The target was a TACK group protein annotated as a transcription regulator AsnC/Lrp ligand binding domain-containing protein.

Target sequence: MNILFEVDVMPSACVLIRASAGRYKEVLNAVKSLKGVVKAFPVLGRFDIVADIEVEKYSDLASLVRRIGRIGGVAFTETLVEMEVV

Starting binder sequence: QERQFVDVEGGPLGDALQRGEEPSERLLRERRAAYASALAAAESQGASDRVVRILARAVAFVDELIEEVRRSQ

Computed backbone of the complex, before any changes:
Amino acid sequence: MNILFEVDVMPSACVLIRASAGRYKEVLNAVKSLKGVVKAFPVLGRFDIVADIEVEKYSDLASLVRRIGRIGGVAFTETLVEMEVV
Amino acid sequence: QERQFVDVEGGPLGDALQRGEEPSERLLRERRAAYASALAAAESQGASDRVVRILARAVAFVDELIEEVRRSQ
Repeated sequence: MNILFEVDVMPSACVLIRASAGRYKEVLNAVKSLKGVVKAFPVLGRFDIVADIEVEKYSDLASLVRRIGRIGGVAFTETLVEMEVV
Repeated sequence: QERQFVDVEGGPLGDALQRGEEPSERLLRERRAAYASALAAAESQGASDRVVRILARAVAFVDELIEEVRRSQ
């Protein structure tokens, strides 16, 4: 059972991922297997993949982004984090 | 805090913002194009409302930064 404070703080984010040439499928499969990735889908242009992220706290998001960046075949990533409105 | 917005982490734009540096208009326009393309793909593929919202806000955020840079220069 999560502590109430941690349940009430849930960052919303997506990670934009560029895969090295020829490694798109490998990267997509690896990303989809990570805990916290709800889904991942292709995009065109500067990035190849968008990963929809759902984690309980910001430290988990930071760890997940680092893990994504270390996947073989990932060239670069950018993370978009939704900030809460008062 | 009256509006939700997006924070950009990583990449040239995220790095500049982390260092407290003003991004160039050229960098901002390149990032806007990338986020807009991702938004269009998300919409065409029926991505979740969360992903679409985040990407739309990213485009809007960059547009605000472009206006700020143009006004200050």

All structures and outcomes described here were predicted by computation, and none was measured experimentally.

## Mutant 1: Positions 4 and 5

Gln4→Tyr and Phe5→Gly altered the binder's strand. Gln4 had grazed target Glu82, Met83 and Glu84, while Phe5 had lain against Met83 and shared a backbone hydrogen bond with it. The mutant outperformed the starting design in silico and became the parent. Gly5 kept the backbone bond, and Tyr4 found no lasting partner. Neither explained the gain directly, although new packing elsewhere, of binder Ala41 and Val51 against target Phe41 and Cys14 respectively, may have contributed.

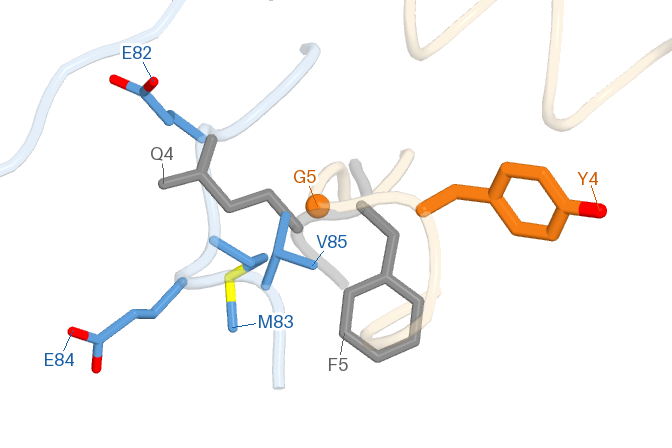
Gln4→Tyr and Phe5→Gly beside target Glu82 to Val85, with old side chains in gray, new ones in orange and target residues in blue. In every panel, a dashed line is a polar contact in that particular model; the description keeps to bonds found in a majority of the models.

## Mutant 2: Positions 6 and 9

Val6→Trp and Glu9→Leu replaced strand residues that had touched target Leu80 and Val81, respectively; Glu9 had also paired with the Thr79 backbone. In silico, this mutant underperformed the parent. Leu9 added packing against target Tyr58 and Thr79, but Trp6 reached nothing new, and binder Asp7 lost its packing on target Met83. The larger side chains may have unsettled the strand.

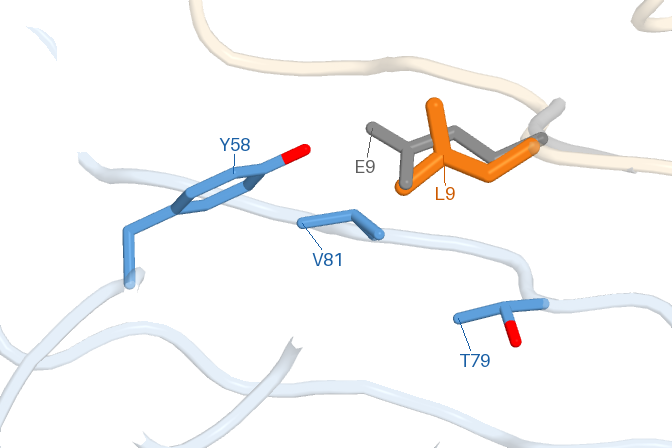
Glu9→Leu with target Tyr58, Thr79 and Val81.

## Mutant 3: Positions 6 and 38

Val6→Phe, over target Leu80, accompanied Ala38→Val in helix 2, where alanine had only skimmed target Leu16, Phe41, Val43 and Val50. The result was about level with the parent, which was retained. Phe6 extended to target Val81 and Glu82, and Val38 met target Phe47 as binder Ala34 lost it. Gains and losses plausibly cancelled.

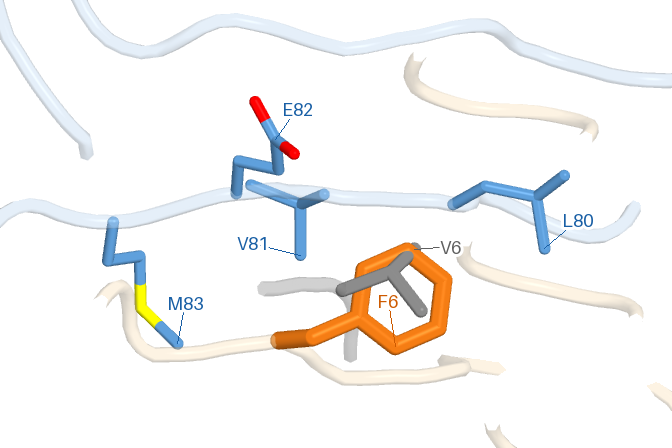
Val6→Phe alongside target Leu80 to Met83.

## Mutant 4: Positions 45 and 51

Gln45→Phe in helix 2 and Val51→Arg in helix 3 changed two neighbours of target Phe41. Gln45 had also hydrogen-bonded to target Lys39, and Val51 had touched Cys14 and Asp52. The mutant roughly matched the parent and was not kept. Phe45 covered target Phe41 and Pro42, while Arg51 formed salt bridges with target Asp52 and Glu54. Binder Ser48 and Arg50 lost their bonds to Asp52, so the new arginine seemed largely to replace existing interactions.

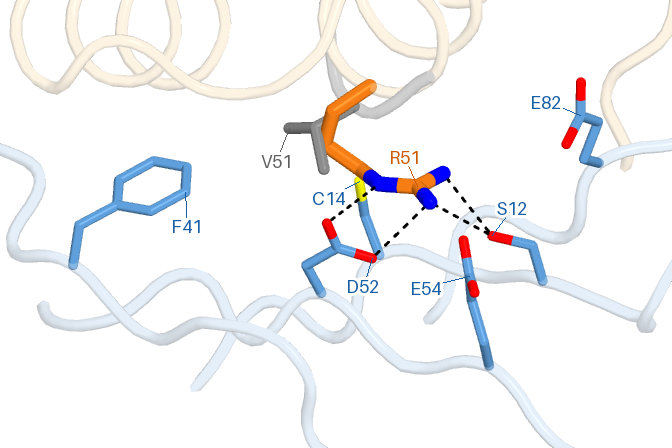
Val51→Arg among target Ser12, Cys14, Phe41, Asp52, Glu54 and Glu82.

## Mutant 5: Positions 6 and 57

Val6→Leu enlarged the residue on target Leu80, and Arg57→Met removed a helix 3 hydrogen bond to the backbone of target Met83. The pair underperformed in silico. Leu6 still touched only Leu80, Met57 leaned on target Glu82, and binder Ala58 lost contact with Leu80. Either the missing hydrogen bond or crowding around Leu80 could have been responsible.

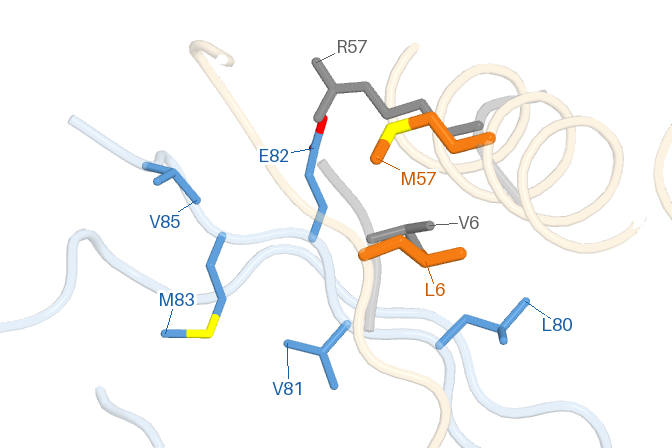
Val6→Leu and Arg57→Met near target Leu80 to Met83 and Val85.

## Mutant 6: Positions 11 and 47

Gly11→Arg and Ala47→Glu fell in loops, where Gly11 had brushed target Thr77 and Glu78, and Ala47 had rested on Phe41. The mutant underperformed in silico by a wide margin. Glu47 gained a salt bridge with target Lys39, but Arg11 made no stable contact, and the binder shifted, losing backbone bonds to target Val81 and Met83. Glycine permits unusual backbone angles, which the loop after the strand may have needed, although the change at 47 could also have mattered.

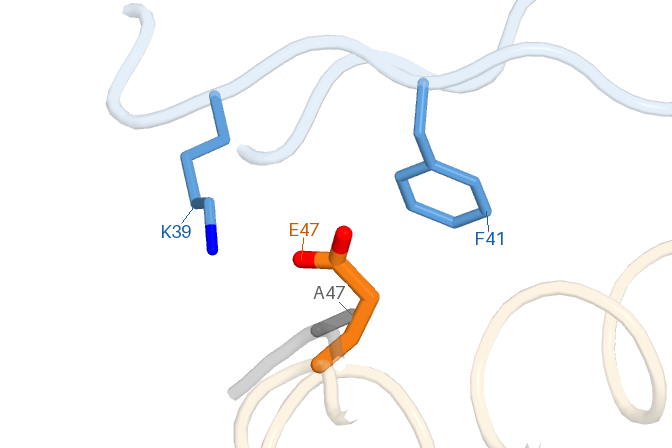
Ala47→Glu with target Lys39 and Phe41.

## Mutant 7: Positions 7 and 51

Asp7→Leu changed a strand residue that had paired with the backbone of target Val81 and lain on Met83. Val51→Leu lengthened the side chain facing target Cys14, Phe41 and Asp52. Together they outperformed the parent in silico, and both were carried forward. Leu7 preserved the old contacts, probably suiting methionine better than a carboxylate had. Leu51 additionally reached target Val50, and binder Leu55 settled against Cys14. Better hydrophobic packing at either site could explain the gain.

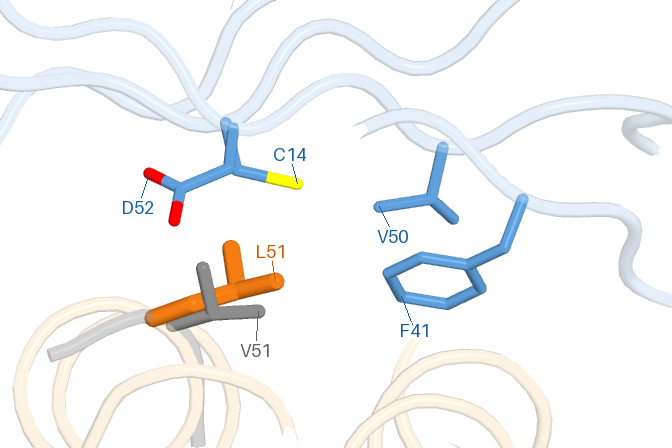
Val51→Leu among target Cys14, Phe41, Val50 and Asp52.

## Mutant 8: Positions 11 and 31

Gly11→Asp and Arg31→Lys both bordered target Glu78, which the loop glycine had grazed and the helix 2 arginine had held in a salt bridge. This mutant greatly underperformed the new parent in silico. Lys31 kept the bridge, but Asp11 set a negative charge beside Glu78, and the strand lost its backbone bonds to target Thr79 and Val81. Repulsion or reduced loop flexibility seemed a likelier cause than the conservative lysine change.

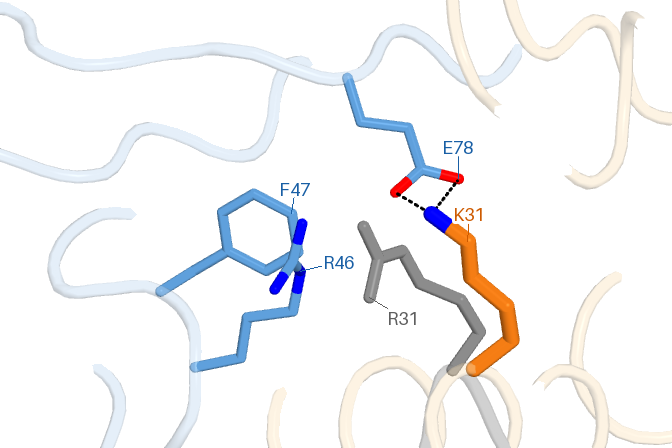
Arg31→Lys beside target Arg46, Phe47 and Glu78.

## Mutant 9: Positions 34 and 51

Ala34→Lys replaced a helix 2 contact with target Phe47, and Leu51→Asn altered the residue spanning target Cys14, Phe41, Val50 and Asp52. The combination underperformed in silico. Lys34 formed a salt bridge with target Asp48 but approached the positive Arg18, while Asn51 retained only Asp52. Both polar replacements gave up hydrophobic packing, which probably outweighed the new bridge.

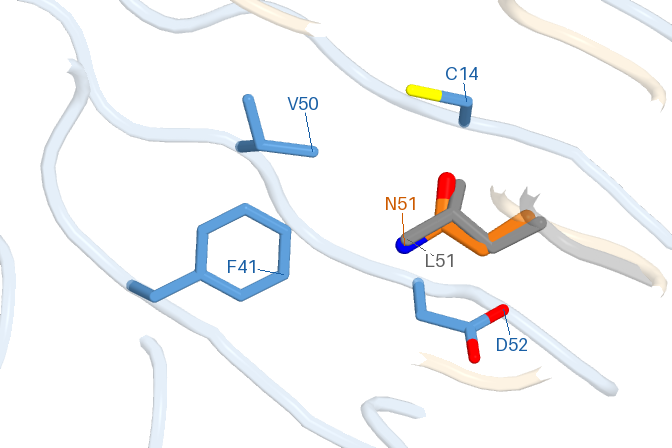
Leu51→Asn with target Cys14, Phe41, Val50 and Asp52.

## Mutant 10: Positions 30 and 55

Glu30→Ser in helix 2 was combined with Leu55→Phe in helix 3. Glu30 had scarcely reached target Arg46, and Leu55 had sat against Cys14. The parent outperformed this mutant in silico. Ser30 remained peripheral, whereas Phe55 spread across target Cys14, Leu16, Val50 and Leu80. Binder Leu51 and Ile54 lost target Val50 and Ala13, respectively, suggesting that the ring won its contacts by displacing its neighbours.

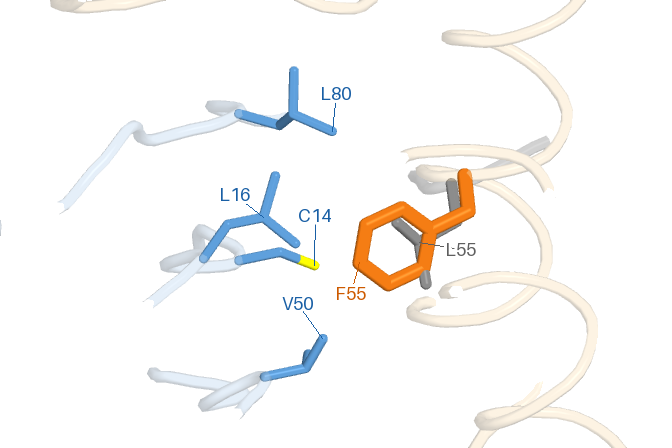
Leu55→Phe among target Cys14, Leu16, Val50 and Leu80.

## Mutant 11: Positions 2 and 50

Glu2→Ile changed a residue near the N-terminus that had lightly touched target Val85. Arg50→Asn replaced a helix 3 residue that had lain on target Ser12 and formed salt bridges with Asp52 and Glu54. Performance was essentially unchanged, and the parent stood. Ile2 met target Met83, and Asn50 hydrogen-bonded to Ser12 and Glu54. These contacts may have compensated for the lost bridges.

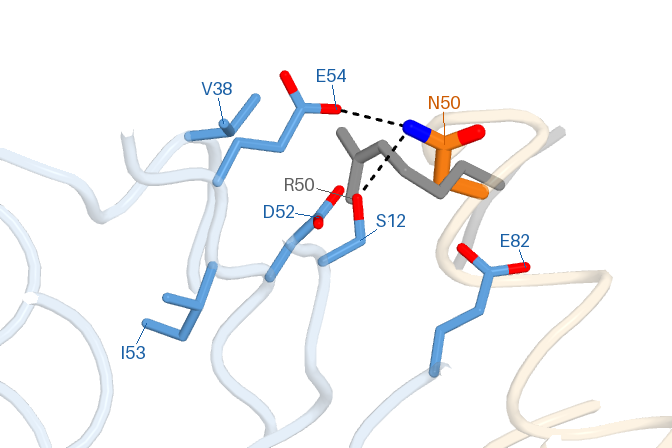
Arg50→Asn near target Ser12, Asp52 and Glu54.

## Mutant 12: Positions 2 and 9

Glu2→Asn and Glu9→Val removed two acidic side chains, one just within reach of target Val85 and the other on the strand residue paired with target Thr79. The mutant performed on a par with the parent and was set aside. Asn2 had no persistent contact, and Val9 kept the Thr79 bond, presumably because it required only backbone atoms.

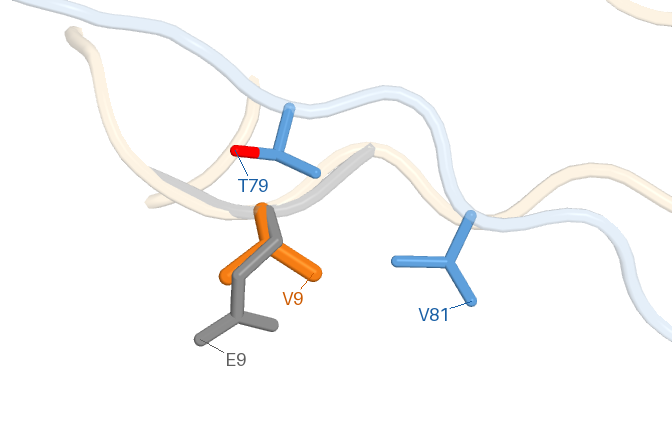
Glu9→Val opposite target Thr79 and Val81.

## Mutant 13: Positions 7 and 11

Leu7→Glu placed a charge on the strand where leucine had covered target Met83, and Gly11→Ser added a small side chain where glycine had brushed target Glu78. In silico, the mutant underperformed severely. Glu7 kept its backbone bond to target Val81 but left Met83, while Ser11 hydrogen-bonded to Glu78. Positive, negative and neutral replacements of Gly11 had now all accompanied large losses, pointing to a backbone requirement more than to charge.

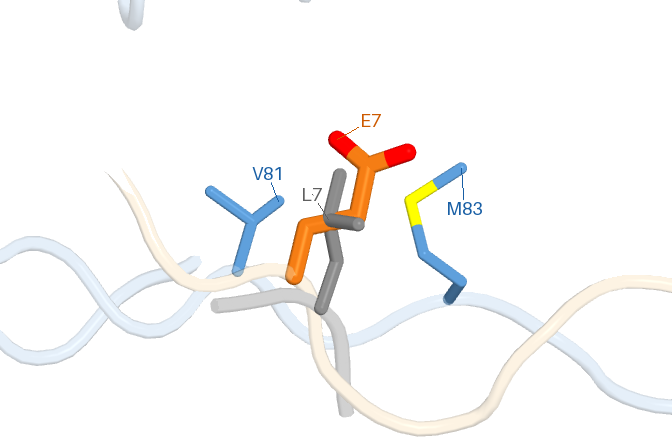
Leu7→Glu with target Val81 and Met83.

## Mutant 14: Positions 5 and 50

Gly5→Asp altered the strand residue paired with target Met83, and Arg50→Leu removed the salt-bridge partner of target Asp52 and Glu54. These changes underperformed the parent in silico. Asp5 retained the backbone bond and touched target Val85, while Leu50 contacted only Ser12. Unlike asparagine, leucine offered no hydrogen bonds in place of the bridges, a possible explanation that could not be separated from the effect of Asp5.

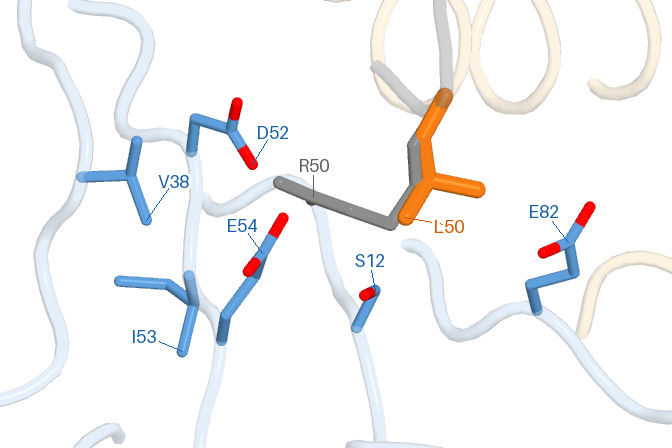
Arg50→Leu near target Ser12, Asp52 and Glu54.

## Mutant 15: Positions 7 and 38

Leu7→Glu, again at the contact with target Met83, was paired with Ala38→Val, where alanine had hovered over target Leu16, Phe41, Val43 and Val50. The mutant was comparable to the parent and did not replace it. Glu7 held both its Val81 bond and its Met83 contact. Val38 reached Leu16 and Val50, but binder residues 34, 37 and 41 each lost a contact, suggesting another even exchange. Unless Val38 masked a penalty, Glu7 was tolerated, which further implicated Gly11→Ser in mutant 13.

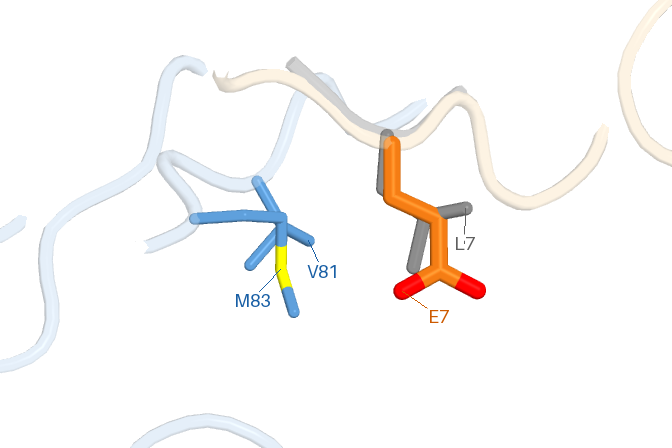
Leu7→Glu beside target Val81 and Met83.

## Mutant 16: Positions 12 and 42

Pro12→Tyr changed a helix 1 residue in faint contact with target Glu78, and Ala42→Trp enlarged a helix 2 residue resting on target Phe41. The mutant underperformed in silico. Tyr12 found no stable partner, while Trp42 covered target Lys39, Phe41 and Asp52. Binder Leu51 lost Phe41, so the indole may have competed for that surface, although removing the proline next to Gly11 could also have been costly.

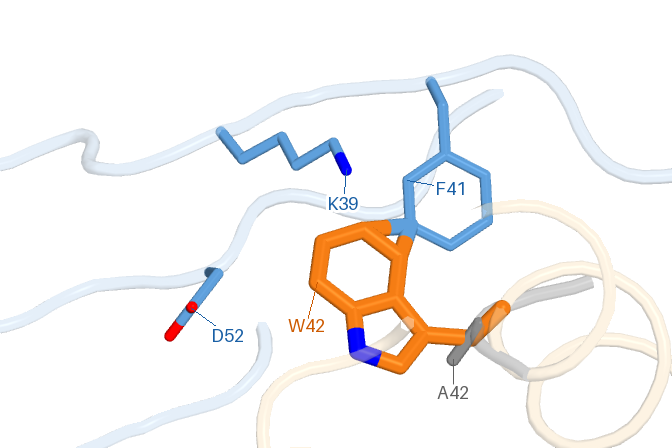
Ala42→Trp with target Lys39, Phe41 and Asp52.

## The resulting design

The best design was mutant 7, which carried Gln4→Tyr, Phe5→Gly, Asp7→Leu and Val51→Leu. It far outperformed the starting binder in silico, and its interface was predicted with confidence.

Final binder sequence: QERYGVLVEGGPLGDALQRGEEPSERLLRERRAAYASALAAAESQGASDRLVRILARAVAFVDELIEEVRRSQ

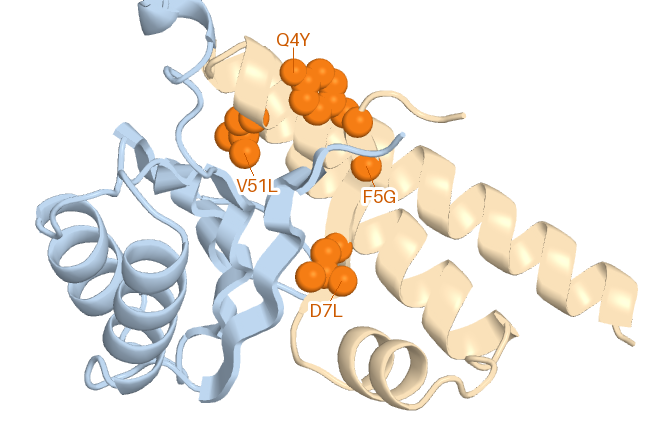
The whole final complex, with the target in pale blue, the binder in pale orange and the side chains that differ from the start as orange spheres.

The predictions favored a binder strand whose positions 5, 7 and 9 paired with the backbones of target Met83, Val81 and Thr79. Glycine sufficed at 5, and leucine suited 7 without appearing essential. Binder Val6, Val8, Tyr35, Ile54 and Ala58 surrounded target Leu80, while leucine at 51 covered target Cys14, Phe41 and Val50, supported by Leu55. At the polar margins, the favored design set Arg31 against target Glu78, Arg53 against Glu82, and Ser48 and Arg50 against Asp52, with position 50 apparently needing a positive or hydrogen-bonding side chain for target Glu54.

The predictions argued most strongly against replacing Gly11. They also disfavored a short polar residue at 51 and gave no reason to add bulk at 6, 34, 38, 42 or 55, where any new contacts came with losses elsewhere. Because the changes were always made in pairs, these preferences for individual positions remained inferences.